Reading the interface of a minibinder against TorD

An aspartate with aromatic neighbours marks one end of a largely hydrophobic, helical site on the Citrobacter chaperone protein TorD. The binder designed against it has 81 residues and three helices. All structures and binding outcomes here are computed predictions, not measurements.

Target sequence: MLNVFERSLGRVLRRDSRQLELAADFASLFLLAPPASVSPYAGHYPHTTAAEERLQMNVLLVEQGLAARENEPSDHIAVQLALMARMVAKEEKFSAQYYFLHHHILCWAPLFRDACLVRDNEGFYPQAVNLIVRFMQEDEQYLESLLMDDFYFSSQR

Starting binder: DFELFALFAFFAYFARVSPNLTPEEVEEMKELKERMEELKEEAEEKIEETEDEDEKELLEAILEVVEMIIANLERKIEKAE

That aspartate is target Asp139, which lies near the end of the binder's first helix. Each mutant is made from the running best and compared with it, beginning with the starting binder.

1. What does A43L/E55D do, with one swap in helix 2 and one in helix 3? Prediction: it is expected to hurt greatly. Binder Ala43 rests against target Leu13 and binder Glu55 forms a salt bridge with target Arg18, but the mutant has no reliable placement. Leucine may crowd a snug spot, though neither swap is tested alone.

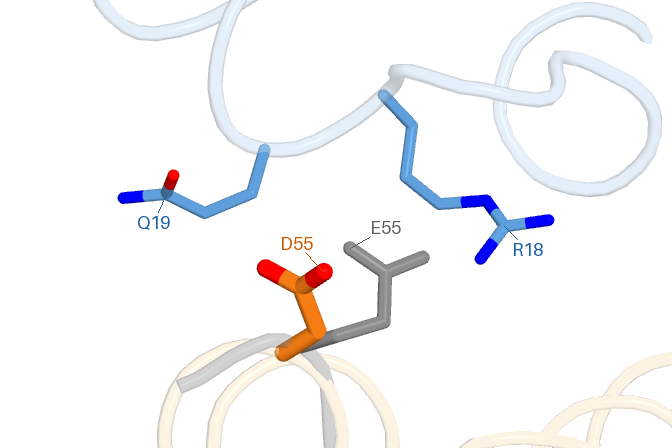
E55D overlaid on the earlier pose, with the old side chain gray, the new one orange, and target Arg18 and Gln19 blue. Only one of the repeated predictions is pictured each time, with dashes for its possible hydrogen bonds; the text goes by what most predictions agree on, which may be fewer bonds.

2. How does L39F fare in helix 2? Prediction: the mutant is predicted to bind far more weakly. Binder Leu39 lies against target Glu6 and Leu13, and with phenylalanine the complex becomes uncertain. A rigid ring may be too bulky here.

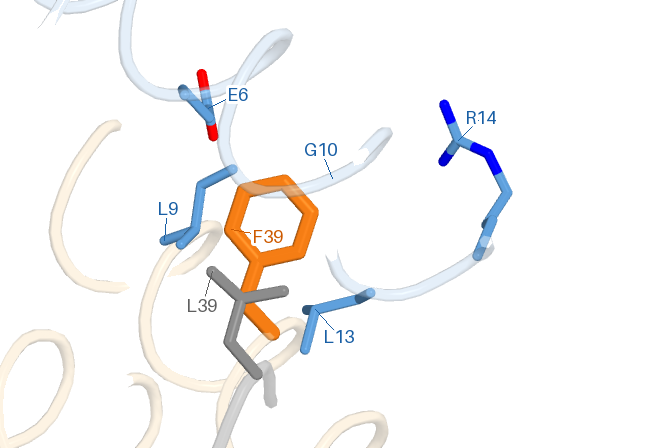
L39F beside target Glu6, Leu9, Gly10 and Leu13.

3. What follows from L59W in helix 3? Prediction: it comes out far behind. Binder Leu59 touches target Arg18, whereas the tryptophan mutant finds no convincing fit, perhaps because its double ring needs too much room.

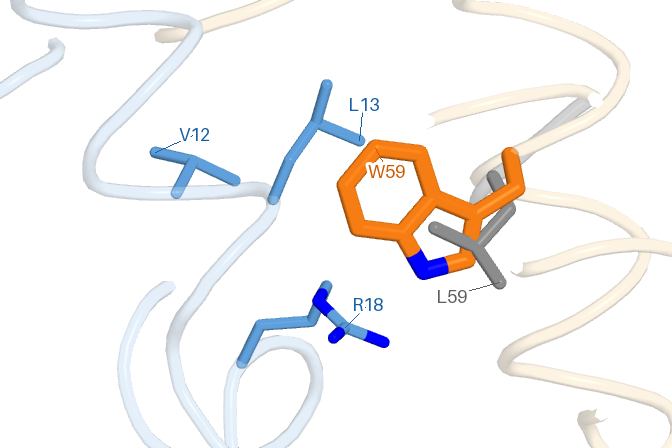
L59W overlaid on the earlier pose, near target Val12, Leu13 and Arg18.

4. Does R16Y, in the loop after helix 1, help or hurt? Prediction: it is expected to hurt badly. Binder Arg16 pairs with target Asp139, hydrogen-bonds to target Gln97 and leans on target Val88 and Tyr142. Tyrosine cannot supply the positive charge, which may be why no dependable complex emerges.

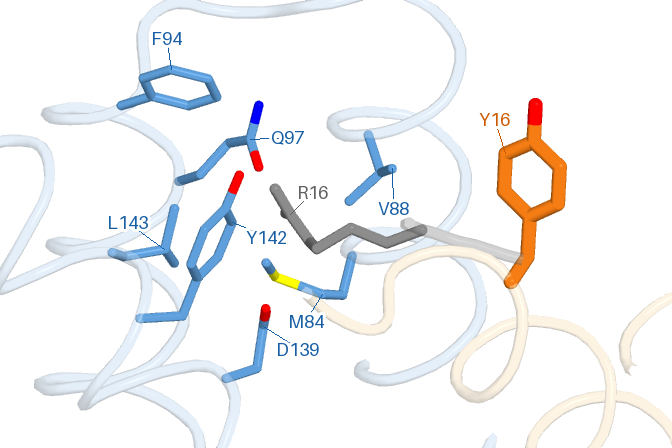
R16Y overlaid on the earlier pose, among target Val88, Gln97, Asp139 and Tyr142.

5. What about S18R in the same loop? Prediction: this mutant is predicted to bind far more tightly and becomes the running best. Binder Ser18 has no lasting contact, while arginine makes a salt bridge to target Asp139 and lies against target Tyr142. Its reach and charge probably both contribute. Binder Phe5 also gains contact with target Arg69, and binder Phe10 with target Leu81.

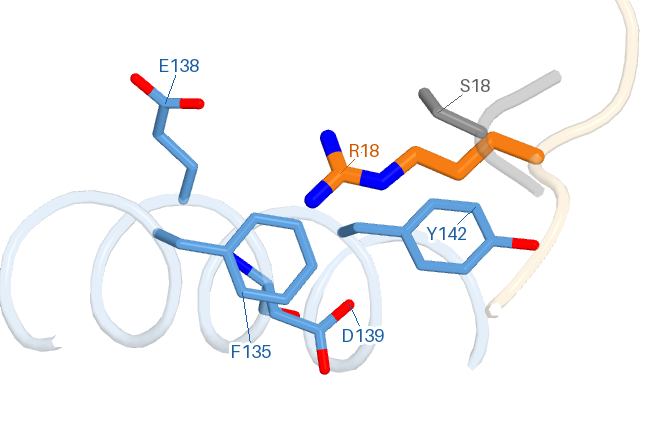
S18R with target Phe135, Glu138, Asp139 and Tyr142.

6. How does helix 1 take F14I? Prediction: the mutant comes out far behind. Binder Phe14 spans target Leu2 and Phe135, but isoleucine reaches only Phe135. Binder Phe2, Leu7 and Phe10 also lose contacts, suggesting that the ring helps seat the whole helix.

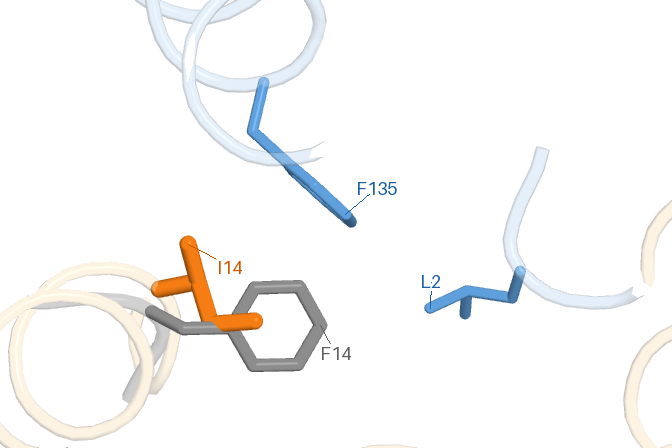
F14I with target Leu2 and Phe135.

7. Where does the loop swap R18N land? Prediction: it comes out behind. Asparagine still touches target Tyr142 but gives up the salt bridge to target Asp139, and binder Phe5 loses target Arg69. This supports a role for positive charge at binder position 18.

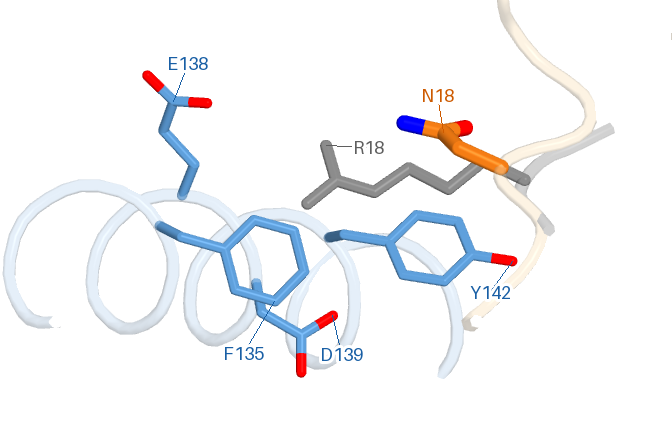
R18N near target Asp139 and Tyr142.

8. What happens with F14L/R18M, across helix 1 and the loop? Prediction: the pair is expected to hurt greatly. The swaps remove the ring touching target Leu2 and Phe135 and a charge facing target Asp139, and the binder can no longer be placed reliably. Either loss could contribute.

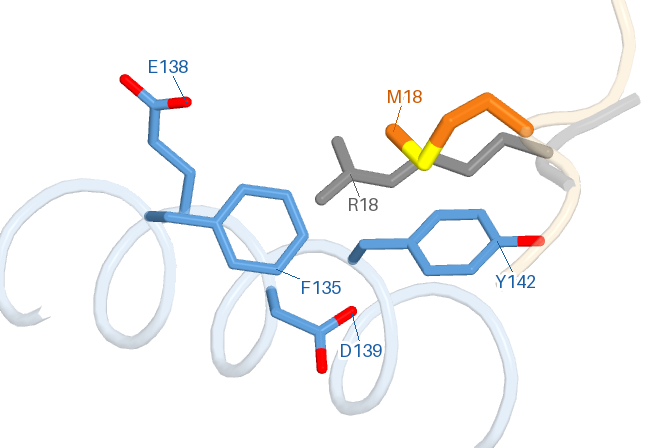
R18M near target Phe135, Asp139 and Tyr142.

9. Is L58E in helix 3 a gain or a loss? Prediction: the mutant is predicted to bind much more weakly. Binder Leu58 nestles among target Arg18, Gln19 and Leu22, and glutamate leaves the docking uncertain. Despite the nearby arginine, partly burying a charge probably costs more than it returns.

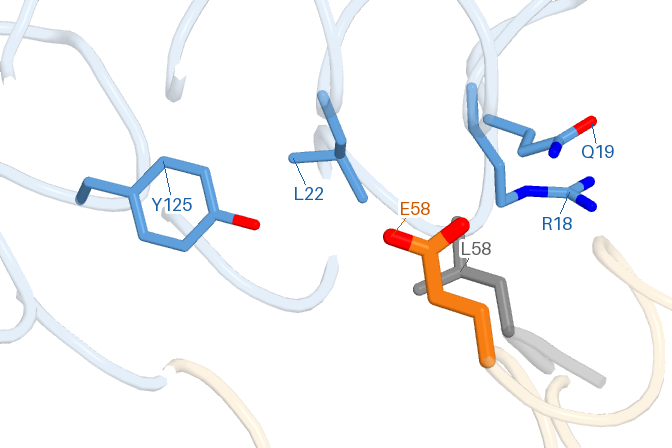
L58E among target Arg18, Gln19 and Leu22.

10. What does F10M do in the middle of helix 1? Prediction: it comes out far behind. Binder Phe10 fills a hydrophobic patch of target Leu81, Leu131, Ile132 and Phe135. Methionine touches target Phe5 instead, while binder Ala6, Ala9 and Phe11 lose contacts. A slim, flexible chain seems unable to anchor the helix as the ring does.

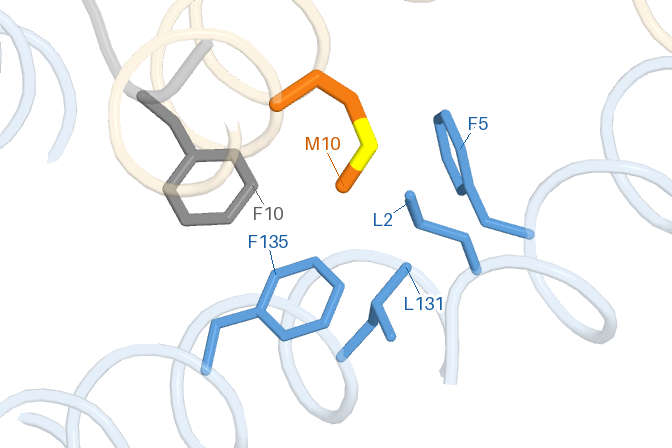
F10M, with the old binder overlaid on the new pose, near target Leu2, Phe5, Leu131 and Phe135.

11. How does R16Q/L59K fare, in the loop and helix 3? Prediction: it is expected to hurt severely. Glutamine cannot keep the salt bridge to target Asp139, and lysine puts a positive charge where leucine touched target Arg18. Both are plausible causes, but the mutant gives no trustworthy complex to inspect.

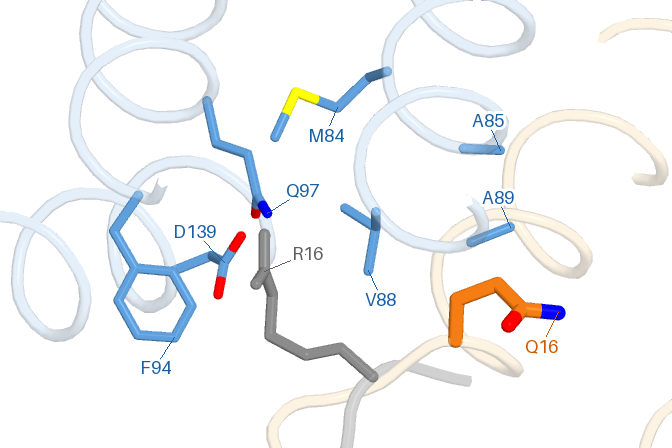
R16Q among target Val88, Gln97 and Asp139.

12. What is the effect of F5Y in helix 1? Prediction: this mutant is predicted to bind more weakly. Binder Phe5 touches target Arg69 and Ala78, while tyrosine keeps only Ala78. The added polar hydroxyl may suit this spot poorly.

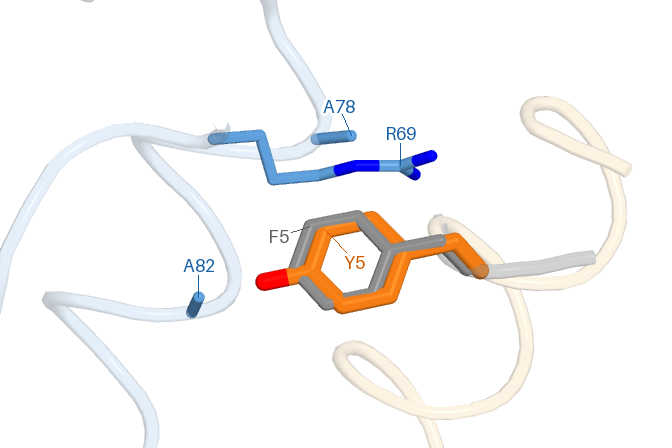
F5Y with target Arg69, Ala78 and Ala82.

13. Where does K46L/E55D, in helices 2 and 3, land? Prediction: it comes out ahead and becomes the running best. Binder Leu46 keeps lysine's contact with target Leu13 without holding a positive charge near target Arg18. Binder Asp55 retains the salt bridge to that arginine but drops a hydrogen bond to the backbone of target Gln19. Reduced repulsion is a plausible reason, although neither swap is isolated. The result also points to A43L as the likelier problem in mutant 1.

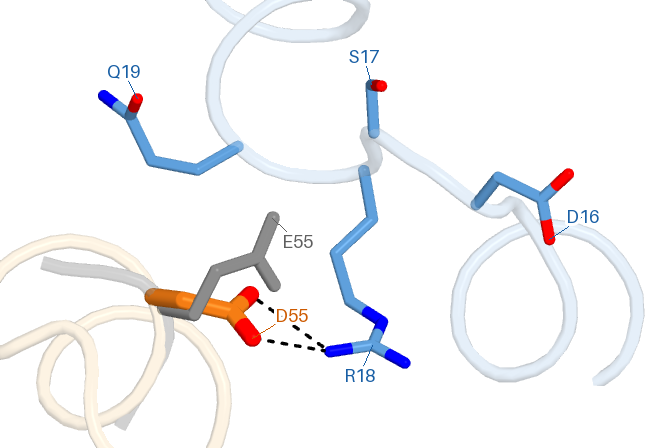
E55D beside target Asp16, Ser17, Arg18 and Gln19.

14. Does F5E in helix 1 help or hurt? Prediction: it is expected to hurt greatly. Binder Phe5 has no persistent contact in the current running best, and glutamate makes none, so direct contacts do not explain this. Elsewhere, binder Phe2 trades target His76 for Tyr125, binder Phe10 loses target Leu81, and binder Arg16 loses target Tyr142, hinting at a shifted helix.

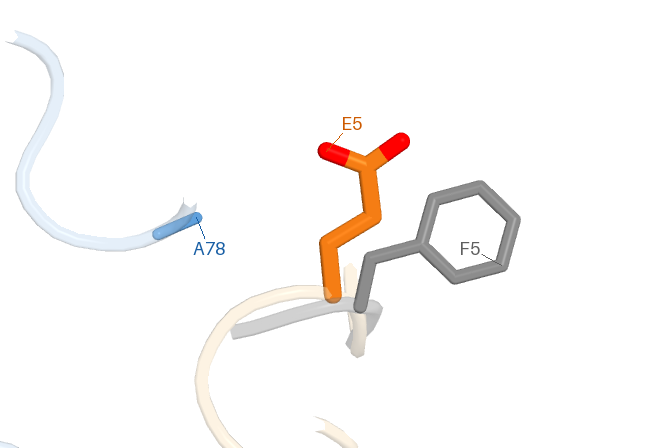
F5E near target Ala78.

15. What about E3Y, near the start of helix 1? Prediction: the mutant comes out behind. Binder Glu3 touches target Phe26, whereas tyrosine meets target Tyr125. Binder Phe10, Tyr13 and Arg18 lose packing against target Leu81, Met136 and Asp139 respectively, so the ring may nudge the helix out of position.

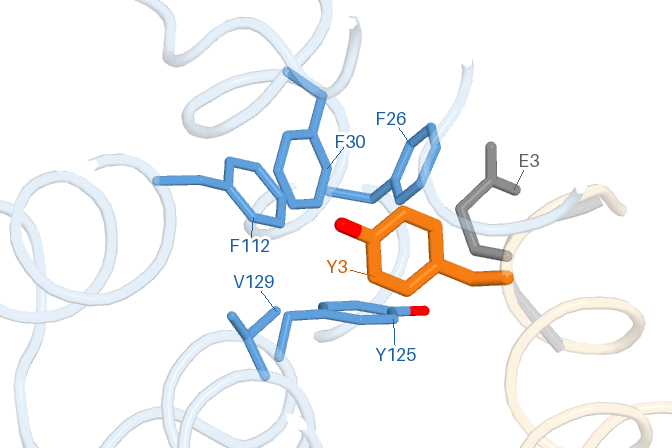
E3Y among target Phe26, Phe30 and Tyr125.

16. How does helix 2 take L32F? Prediction: the mutant is predicted to bind far more weakly. Binder Leu32 touches target Leu2, Asn3 and Glu6, and phenylalanine loses Asn3. Although binder Leu39 gains target Leu9, binder Phe11 and Phe14 lose target Leu2, and binder Phe10 loses target Leu81. The larger side chain may wedge the surfaces apart.

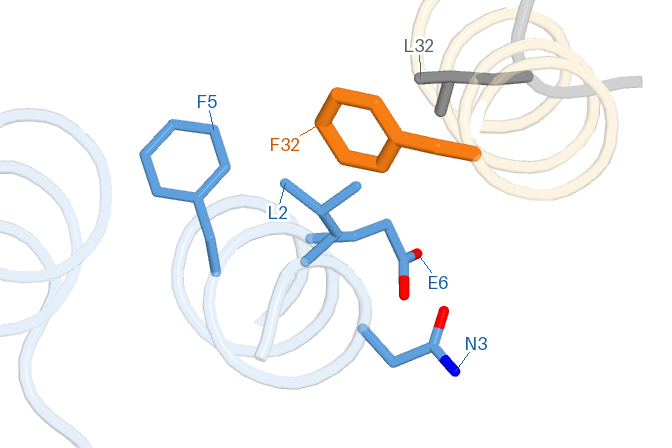
L32F beside target Leu2, Asn3, Phe5 and Glu6.

17. What follows from L4F in helix 1? Prediction: it is expected to help, and the mutant becomes the running best. Binder Leu4 makes no consistent contact, but phenylalanine reaches target Phe124. Pairing the two rings probably extends the hydrophobic interface at its edge.

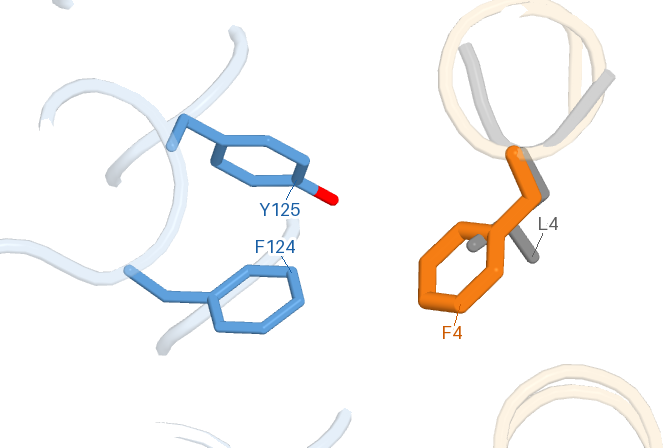
L4F with target Phe124 and Tyr125.

18. What does R35K do in helix 2? Prediction: it comes out about level, so the running best keeps arginine. Binder Arg35 hydrogen-bonds to target Asn3 and forms a salt bridge with target Glu6, while lysine merely rests against Glu6. Those polar links apparently add little, at least while the position stays positive.

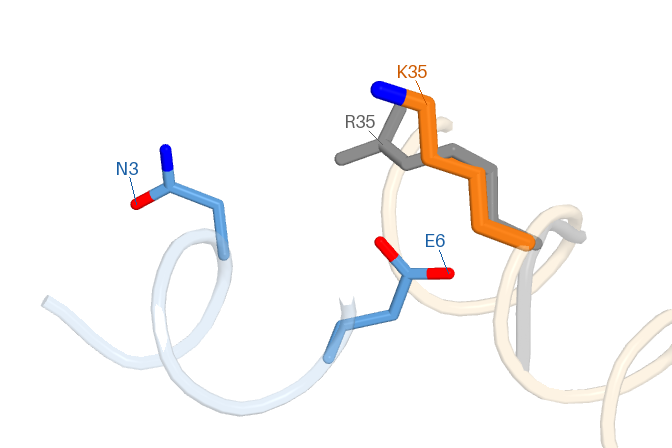
R35K beside target Asn3 and Glu6.

The overall best is mutant 17, which carries L4F/S18R/K46L/E55D and is predicted to bind far more tightly than the starting binder, with a confidently modelled interface.

Final binder: DFEFFALFAFFAYFARVRPNLTPEEVEEMKELKERMEELKEEAEELIEETEDEDDKELLEAILEVVEMIIANLERKIEKAE

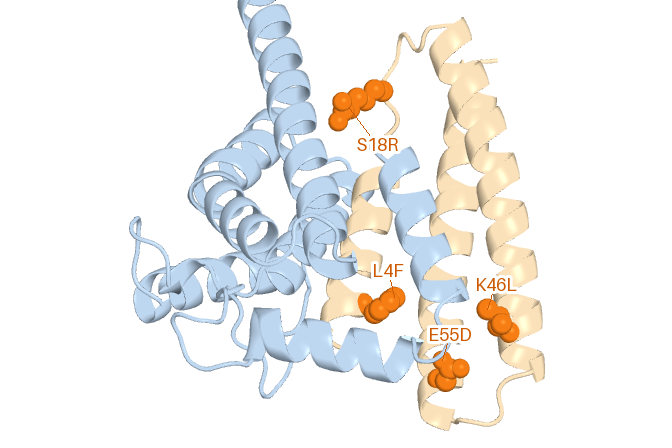
The final complex, with the target pale blue, the binder pale orange and the side chains that differ from the start as orange spheres.

Against this target, the predictions favor an aromatic face on helix 1. Binder Phe10 sits in the patch around target Leu131, binder Phe14 spans target Leu2 and Phe135, and binder Phe4 meets target Phe124. Binder position 5 prefers phenylalanine to tyrosine or glutamate. In the loop, arginines at binder positions 16 and 18 are favored, both pairing with target Asp139. Around target Arg18, the favored combination is leucine at binder positions 46, 58 and 59 with an acidic residue at 55. Binder position 35 accepts arginine or lysine.

The predictions argue against shrinking the central rings, neutralizing the loop arginines or putting a negative charge at binder position 58. They also disfavor the bulky aromatics tried at binder positions 3, 32, 39 and 59, where the existing side chains already meet the target. Added size pays off at binder positions 4 and 18, where it reaches a partner the original residue misses.